Student: Which surface of the target, a PAS domain-containing protein from Thalassobaculum sp., does this minibinder cover?

Tutor: An exposed strand, the loop after it, and a neighbouring stretch of loops and helix. All structures and binding outcomes here are computed rather than measured.

Student: The target sequence is MGLEISHPLLRELHAYWDGKRAGREMPARSDLDPVEIPALLKHLILLDVSHEPLRFRVRLYGTAVAELRGRDLTGRYLYEDGVTQIGQQTRPWNVATVEERRPHFRIGDYTDISDGRTGTYNRLGLPLSSGGEAVDMLMIGLIREWGDA

The starting binder, our first template, is MTEIEIMLKFLKKYLSKEEIEELKEEIEENGINPKDKKLSKEEKEILFKILQKISKERPDLTVYMGPYSDDDYPITLEVER

Modelled complex:
């Protein structure tokens, strides 16, 4: 796999996911055990994926993600509730992860306009499927770090 | 620097001069004073909508604002590499 993941914790998350799929296209949620990845848990988002229509419901926000966004969105449907976070612009990325059935990684620059510093954000999206057919969950790792790139 | 100046300094690295001038015009047309050190909640809500319009033309730009603390409505800008 040619996916180049810049952040070491997200490389660890990817390796964990890859090991758990055990040669299948992707693992099921039941293959994953949070006790095995304690340093990563706070950086995770779990999304339930339903189909026809395609919808993304937040099952879990890790504590670092909740702090970053200032609110825990557990139970909310992204793109539907007037949610103003990284809403509509992230939808194509989540859709691609579901449709392509493989990991996706994004990296970019960010700023908070009250701060004036530039940082780097890192996002890893990982698909899960309980039946091996439709993707039914996304596991997302999200890390922002301060520092000029 | 003011919050508008910080935003513009960041966005100038990615947006064209034309896009920057259009953004400045919309900010002023909506009554946002670029010299104010901190924007009010109302001004941030207006700015967020302006930035969302830009992100439709620039899908590499993501903007979000959270009313998730009682006294602070942070606006974060992300630009994909």
């Amino acid at each position: 796999m040619g996916l180049e993941i810049s952040h070491p914790l997200l490389r660890e998350l990817h390796a964990y996911w890859d090991g758990k799929r055990a040669g299948r296209e992707m693992p099921a949620r039941s293959d994953l055990d949070p006790v095995e990845i304690p340093a990563l848990l706070k950086h995770l988002i779990l999304l339930d994926v339903s189909h026809e229509p395609l919808r993304f419901r937040v099952r879990l926000y890790g504590t670092a993600v909740a702090e970053l966004r200032g609110r825990d969105l557990t139970g909310r449907y992204l793109y539907e509730d007037g949610v103003t976070q990284i809403g509509q612009q992230t939808r194509p990325w989540n859709v691609a992860t579901v449709e392509e059935r493989r990991p996706h990684f994004r990296i970019g620059d960010y700023t908070d306009i009250s701060d004036g510093r530039t940082g780097t954000y890192n996002r890893l999206g990982l698909p899960l499927s309980s039946g091996g057919e439709a993707v039914d969950m996304l596991m997302i790792g999200l890390i922002r770090e301060w520092g000029d790139a | 620097m003011t919050e508008i100046e910080i935003m513009l300094k960041f966005l100038k690295k990615y947006l064209s001069k034309e896009e920057i001038e259009e953004l400045k015009e919309e900010i002023e047309e909506n009554g946002i004073n670029p010299k104010d050190k901190k924007l009010s909640k109302e001004e941030k809500e207006i700015l967020f909508k302006i930035l969302q319009k830009i992100s439709k033309e620039r899908p590499d730009l993501t903007v979000y604002m959270g009313p998730y603390s009682d006294d602070d409505y942070p606006i974060t800008l992300e630009v994909e590499r």

Would the variant with glycine in place of Tyr14 and arginine in place of Glu80 be predicted to bind weaker or stronger?

Tutor: Weaker, the prediction says. In the binder's first helix, Tyr14 hydrogen-bonds to target Asp109, which glycine cannot reach. In its second strand, Glu80's salt bridge with target Arg106 becomes a pairing of like charges. Either could hurt.

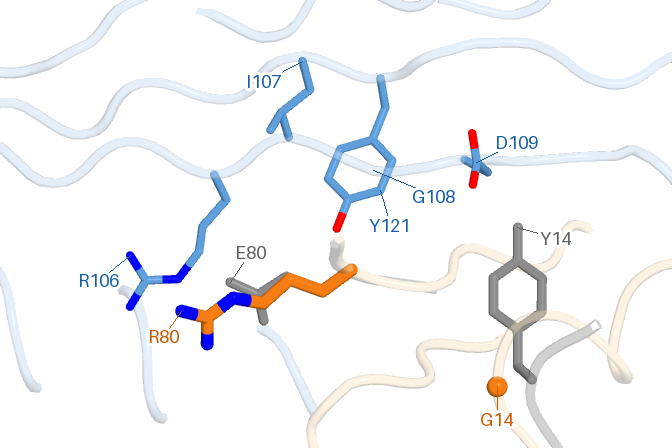
Arginine in place of Glu80 and glycine in place of Tyr14, near target Arg106 and Asp109, with old side chains gray, new ones orange and target residues blue. Throughout, dashed lines are the polar contacts of just the one model drawn; the description keeps to bonds found in a majority of the models.

Student: True or false: phenylalanine in place of Tyr64, with proline in place of Tyr68, changes predicted binding very little.

Tutor: True, as modelled, so the template stays. The first-strand ring at 64 still meets target Ile86 and adds Arg69 and Gly87. Proline gives up loop residue Tyr68's packing on target residues 69 to 71. Those contacts may be dispensable, or the changes may cancel.

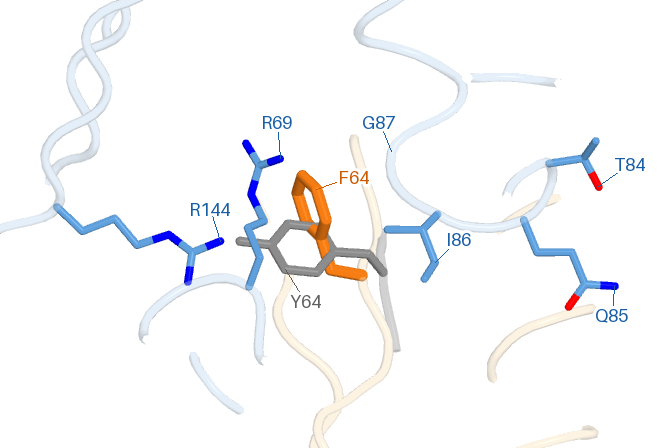
Phenylalanine in place of Tyr64, beside target Arg69, Ile86 and Gly87.

Student: Does lysine in place of Glu3, with alanine in place of Val79, leave modelled binding unchanged?

Tutor: No, predicted binding drops sharply. In the first helix, lysine keeps Glu3's contact with target Ile113 but loses Ser114. Second-strand alanine retains the backbone hydrogen bond to target Asp109. The contacts hardly explain the drop, though alanine generally suits strands less than valine.

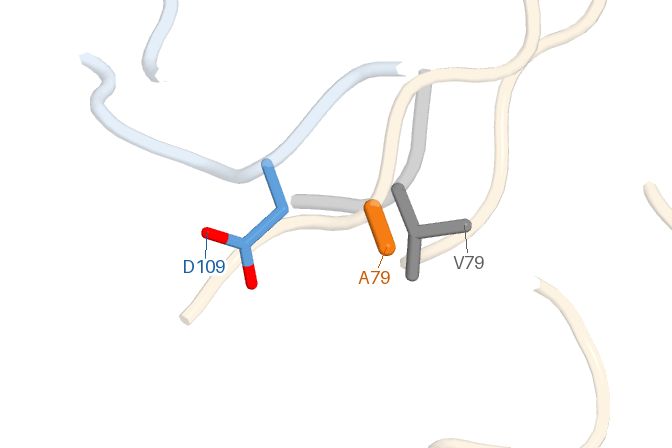
Alanine in place of Val79, beside target Asp109.

Student: Would leucine in place of Ile6, with threonine in place of Ile75, make predicted binding weaker or stronger?

Tutor: Probably neither; the predictions are roughly equal, and the template stands. First-helix leucine trades target Ile113 for Asp115 while keeping Gly116. Second-strand threonine, branched like isoleucine, preserves the packing and backbone bond with target Ile113.

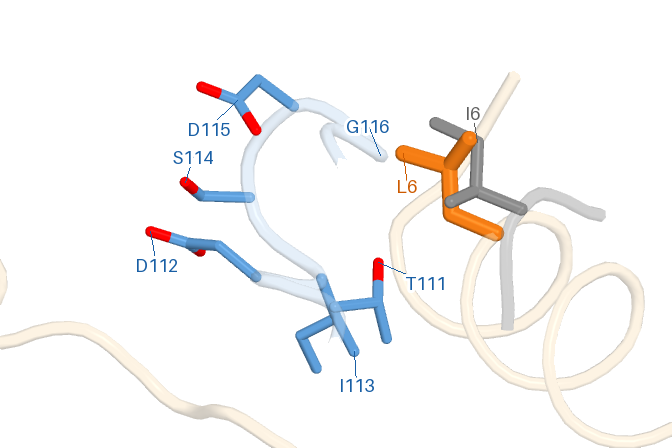
Leucine in place of Ile6, near target Ile113, Asp115 and Gly116.

Student: True or false: methionine in place of Phe10, with arginine in place of Glu78, changes computed binding very little.

Tutor: False; predicted binding deteriorates severely. First-helix Phe10 covers target Asp109 through Thr111, while second-strand Glu78 lies against target Tyr110 and Tyr121 and pairs with Arg144. Removing the ring or reversing the charge could be responsible, but the variant's placement is too uncertain to read new contacts.

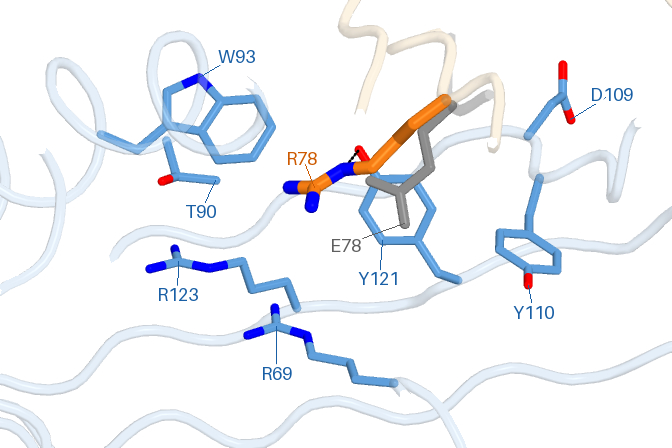
Arginine in place of Glu78, with target Tyr110 and Tyr121.

Student: Does asparagine in place of Ile6, with tyrosine in place of Gly66, leave expected binding unchanged?

Tutor: No, predicted binding goes up, making this the template. Asparagine keeps isoleucine's packing on target Ile113 and Gly116, and its amide hydrogen-bonds to the Ile113 backbone. In the loop, where glycine makes no lasting contact, tyrosine rests against target Ile86 and Arg69 and hydrogen-bonds to the latter. Both plausibly help.

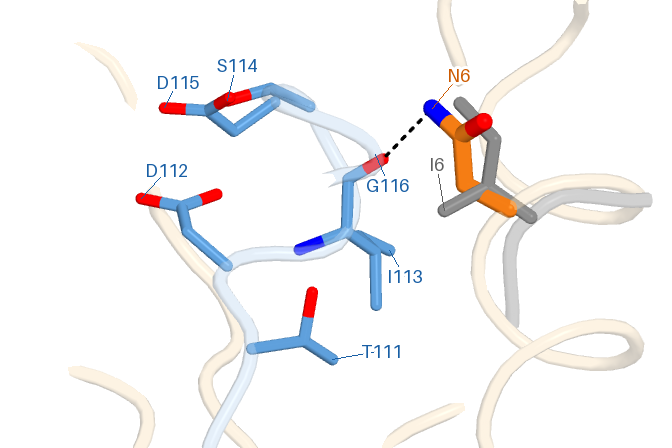
Asparagine in place of Ile6, beside target Ile113 and Gly116.

Student: Would the variant with glutamate in place of Gln52 and isoleucine in place of Thr76 be expected to bind weaker or stronger?

Tutor: Stronger, by prediction, and both substitutions carry forward. In the third helix, glutamate reaches target Gln88, where glutamine has no steady partner. Second-strand isoleucine keeps threonine's contact with target Asp112 but drops Thr111. These small changes don't reveal which matters.

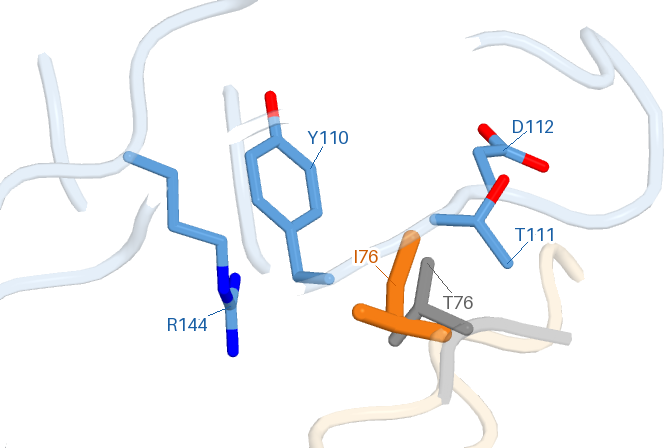
Isoleucine in place of Thr76, near target Thr111, Asp112 and Arg144.

Student: True or false: phenylalanine in place of Tyr68, with tyrosine in place of Leu77, changes predicted binding very little.

Tutor: False; modelled binding deteriorates greatly. In this template, Tyr68 hydrogen-bonds to the backbone of target Glu67 and Leu68; phenylalanine lacks the hydroxyl and loses contact. Second-strand tyrosine keeps the backbone bond to target Thr111 but loses leucine's packing on Thr111 and Ile113. The earlier tolerance of proline at 68 casts suspicion on 77, although that template differs.

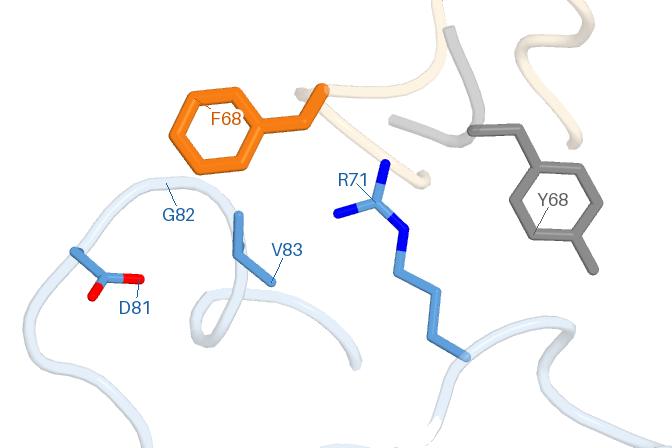
Phenylalanine in place of Tyr68, near target Arg71 and Val83, with the old binder overlaid on the new pose.

Student: Does tyrosine in place of Phe48, with lysine in place of Asp72, leave predicted binding unchanged?

Tutor: No, computed binding goes up, and this becomes the template. Third-helix Phe48 only grazes target Thr84; tyrosine hydrogen-bonds to that residue's backbone and lies against Gln85. Binder Val63 also gains a backbone bond with target Gly87. Loop residue Asp72 has no regular partner, and lysine brings a like charge near target Arg69, so tyrosine seems the likelier contributor.

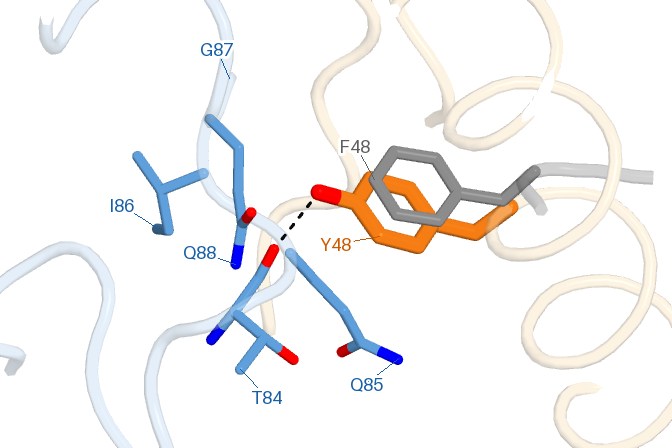
Tyrosine in place of Phe48, beside target Thr84 and Gln85.

Student: Would tryptophan in place of Glu3, with lysine in place of Arg81, make modelled binding weaker or stronger?

Tutor: Much weaker, as predicted, and the binder shifts. Tryptophan touches target Ile113 but misses Ser114. Terminal Arg81 bonds with target Ile107's backbone, Asp109 and Thr120, and lysine holds none of these. Charge alone apparently cannot replace arginine's broad hydrogen-bonding group, though position 3 may contribute.

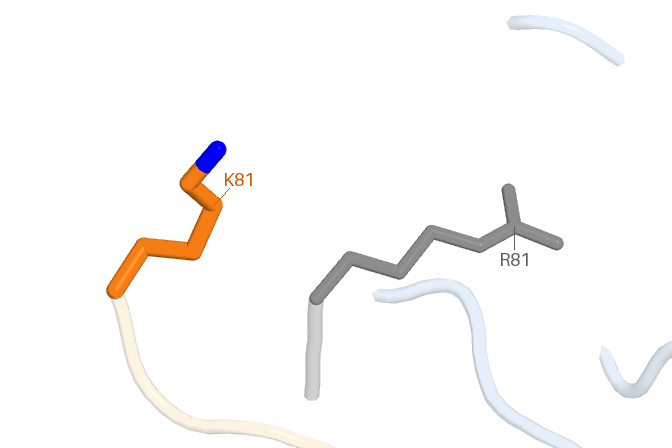
Lysine in place of Arg81, with the old binder overlaid on the new pose and no target residue near enough to draw.

Student: True or false: tyrosine in place of Ser69, with isoleucine in place of Leu77, changes computed binding very little.

Tutor: False; predicted binding falls steeply. Loop residue Ser69 hydrogen-bonds to target Arg69's backbone, whereas tyrosine leans on Arg71 and Ile86. Isoleucine keeps leucine's contacts with target Thr111 and Ile113. Hydrogen bonds from binder Lys13 and Tyr48 also vanish, suggesting a wider disturbance.

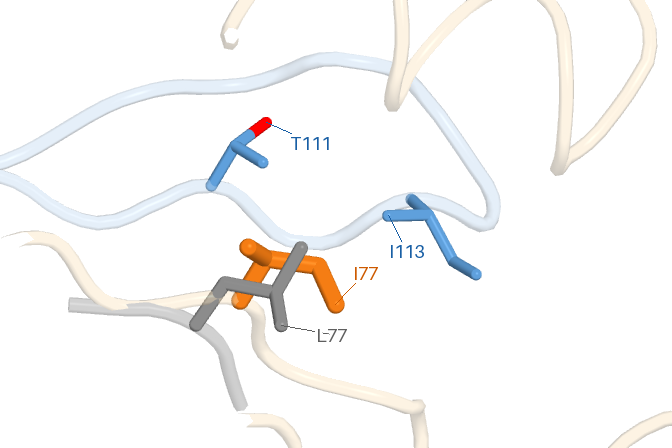
Isoleucine in place of Leu77, beside target Thr111 and Ile113.

Student: Does tyrosine in place of Asn6, with alanine in place of Ser55, leave expected binding unchanged?

Tutor: No, modelled binding goes far down. Tyrosine spreads over target Ile113 through Gly116 but forfeits asparagine's backbone bond. Third-helix alanine still touches target Gln89, without serine's side-chain hydrogen bond. Extra bulk seemingly cannot repay the lost polar contacts.

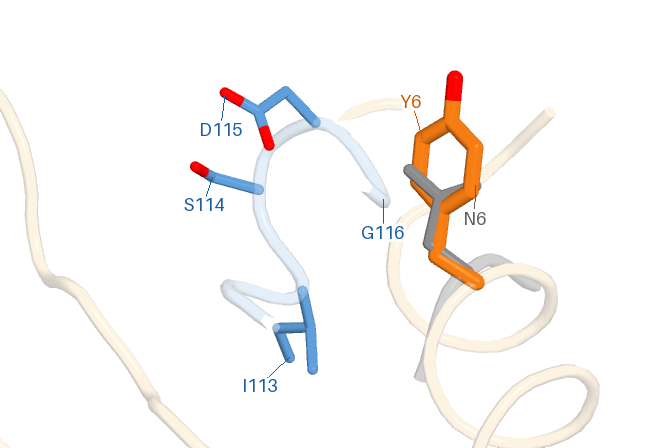
Tyrosine in place of Asn6, against target Ile113 through Gly116.

Student: Would the variant with lysine in place of Met65 and valine in place of Ile76 be predicted to bind weaker or stronger?

Tutor: Far weaker, by prediction. First-strand lysine preserves methionine's packing and backbone bond with target Gln85. The shorter valine keeps target Asp112 but loses Arg144, which Ile76 reaches in this template. Binder Tyr66 also loses target Tyr61. The contacts only partly explain such a drop.

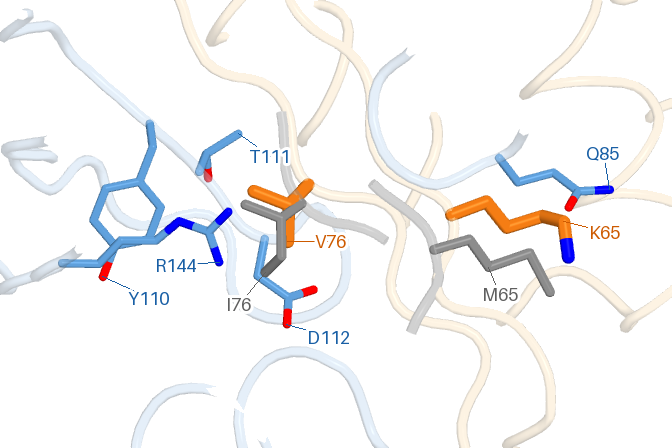
Valine in place of Ile76 and lysine in place of Met65, near target Gln85, Asp112 and Arg144.

Student: True or false: phenylalanine in place of Tyr48, with asparagine in place of Tyr66, changes modelled binding very little.

Tutor: False; predicted binding deteriorates. Phenylalanine keeps target Gln85 but cannot hydrogen-bond to Thr84. Tyr66 by now nestles among target Tyr61, Ala66, Leu68 and Ile86, hydrogen-bonding to Tyr61 and Arg144. Asparagine exchanges all that for target Arg69's backbone and Arg71. Either tyrosine may be missed.

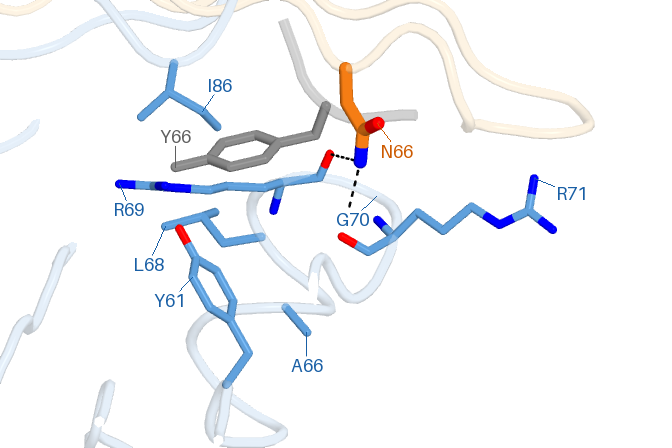
Asparagine in place of Tyr66, among target Tyr61, Arg69, Arg71 and Ile86.

Student: Does arginine in place of Ile75, with isoleucine in place of Val79, leave predicted binding unchanged?

Tutor: No, computed binding plunges and the binder moves. Both backbone bonds persist, but arginine trades packing on target Ile113 for a salt bridge with Asp112. Threonine keeps that packing and is tolerated, so it may matter. Alternatively, 79 may need valine's exact size, since the alanine variant also fares badly.

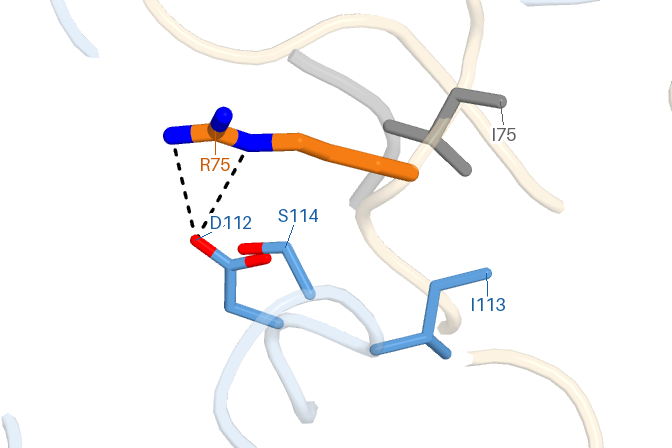
Arginine in place of Ile75, near target Asp112 and Ile113.

Student: Would serine in place of Tyr48, with valine in place of Ile76, make computed binding weaker or stronger?

Tutor: Much weaker, the prediction says, with the binder repositioned. Serine loses target Thr84 and Gln85, presumably because its hydroxyl falls short. Valine moves from target Asp112 and Arg144 to Tyr110 and Tyr121. Both Val76 variants fare badly, but neither isolates it.

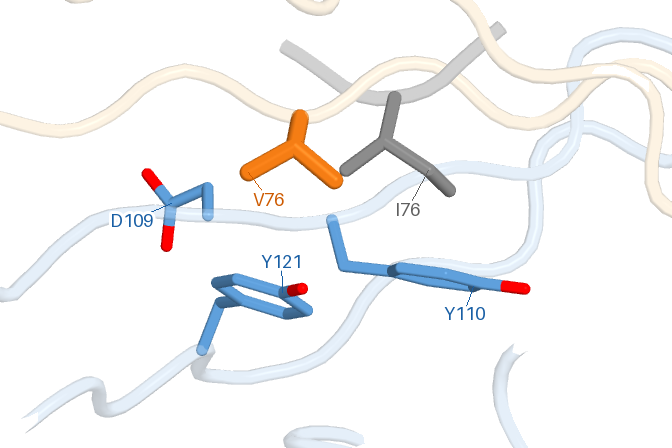
Valine in place of Ile76, near target Tyr110 and Tyr121, with the old binder overlaid on the new pose.

Student: True or false: asparagine in place of Tyr48, with phenylalanine in place of Tyr64, changes expected binding very little.

Tutor: False; predicted binding deteriorates markedly, and the binder is displaced. Asparagine abandons target Thr84 and Gln85, just brushing Gln89. Phenylalanine leaves target Ile86 and Gly87 for Gln89. Since an earlier variant tolerates Phe64, losing Tyr48 is the likelier cause.

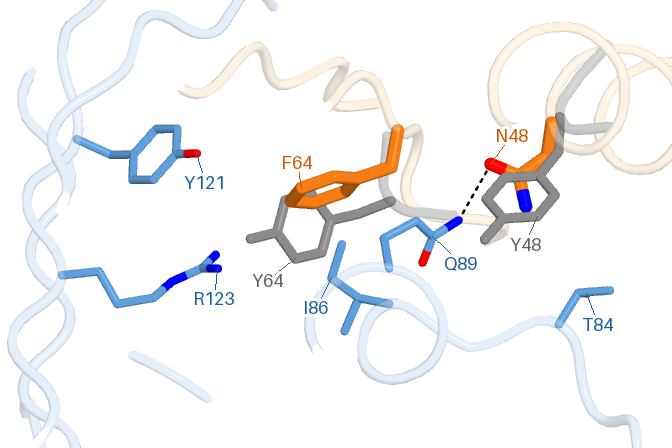
Phenylalanine in place of Tyr64 and asparagine in place of Tyr48, near target Thr84, Ile86 and Gln89, with the old binder overlaid on the new pose.

Student: Which design is best overall?

Tutor: The template carrying Asn6, Tyr48, Glu52, Tyr66, Lys72 and Ile76. Its interface is confidently modelled, and its predicted binding far exceeds the start's.

Its sequence is MTEIENMLKFLKKYLSKEEIEELKEEIEENGINPKDKKLSKEEKEILYKILEKISKERPDLTVYMYPYSDDKYPIILEVER

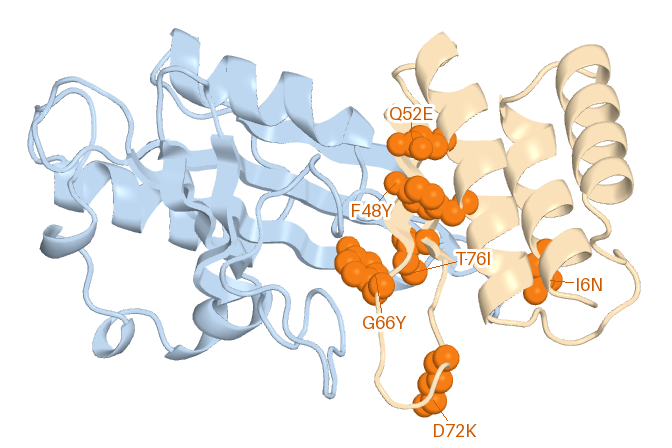
The final complex, with target pale blue, binder pale orange and side chains differing from the start as orange spheres.

Student: What does this target want from a binder?

Tutor: The predictions favor backbone pairing along two stretches: binder 75, 77, 79 and 81 with target Ile107 through Ile113, and binder 63 and 65 with target Gly87 and Gln85. Around these, they favor complementary charges: Glu78 and Glu80 facing target Arg144 and Arg106, and Arg81 facing target Asp109.

They also favor tyrosines at binder 14, 48 and 66, combining packing with hydrogen bonds, and small polar side chains at 6, 55 and 69. Phe10, Ile76 and Leu77 supply nonpolar packing, and Glu3 and Val79 seem best retained.

They disfavor reversing those charges, shrinking the aromatic residues at 10, 14, 48 and 66, and adding bulk at 6, 69, 75 or 77. Because substitutions come in pairs, each single-position preference remains an inference.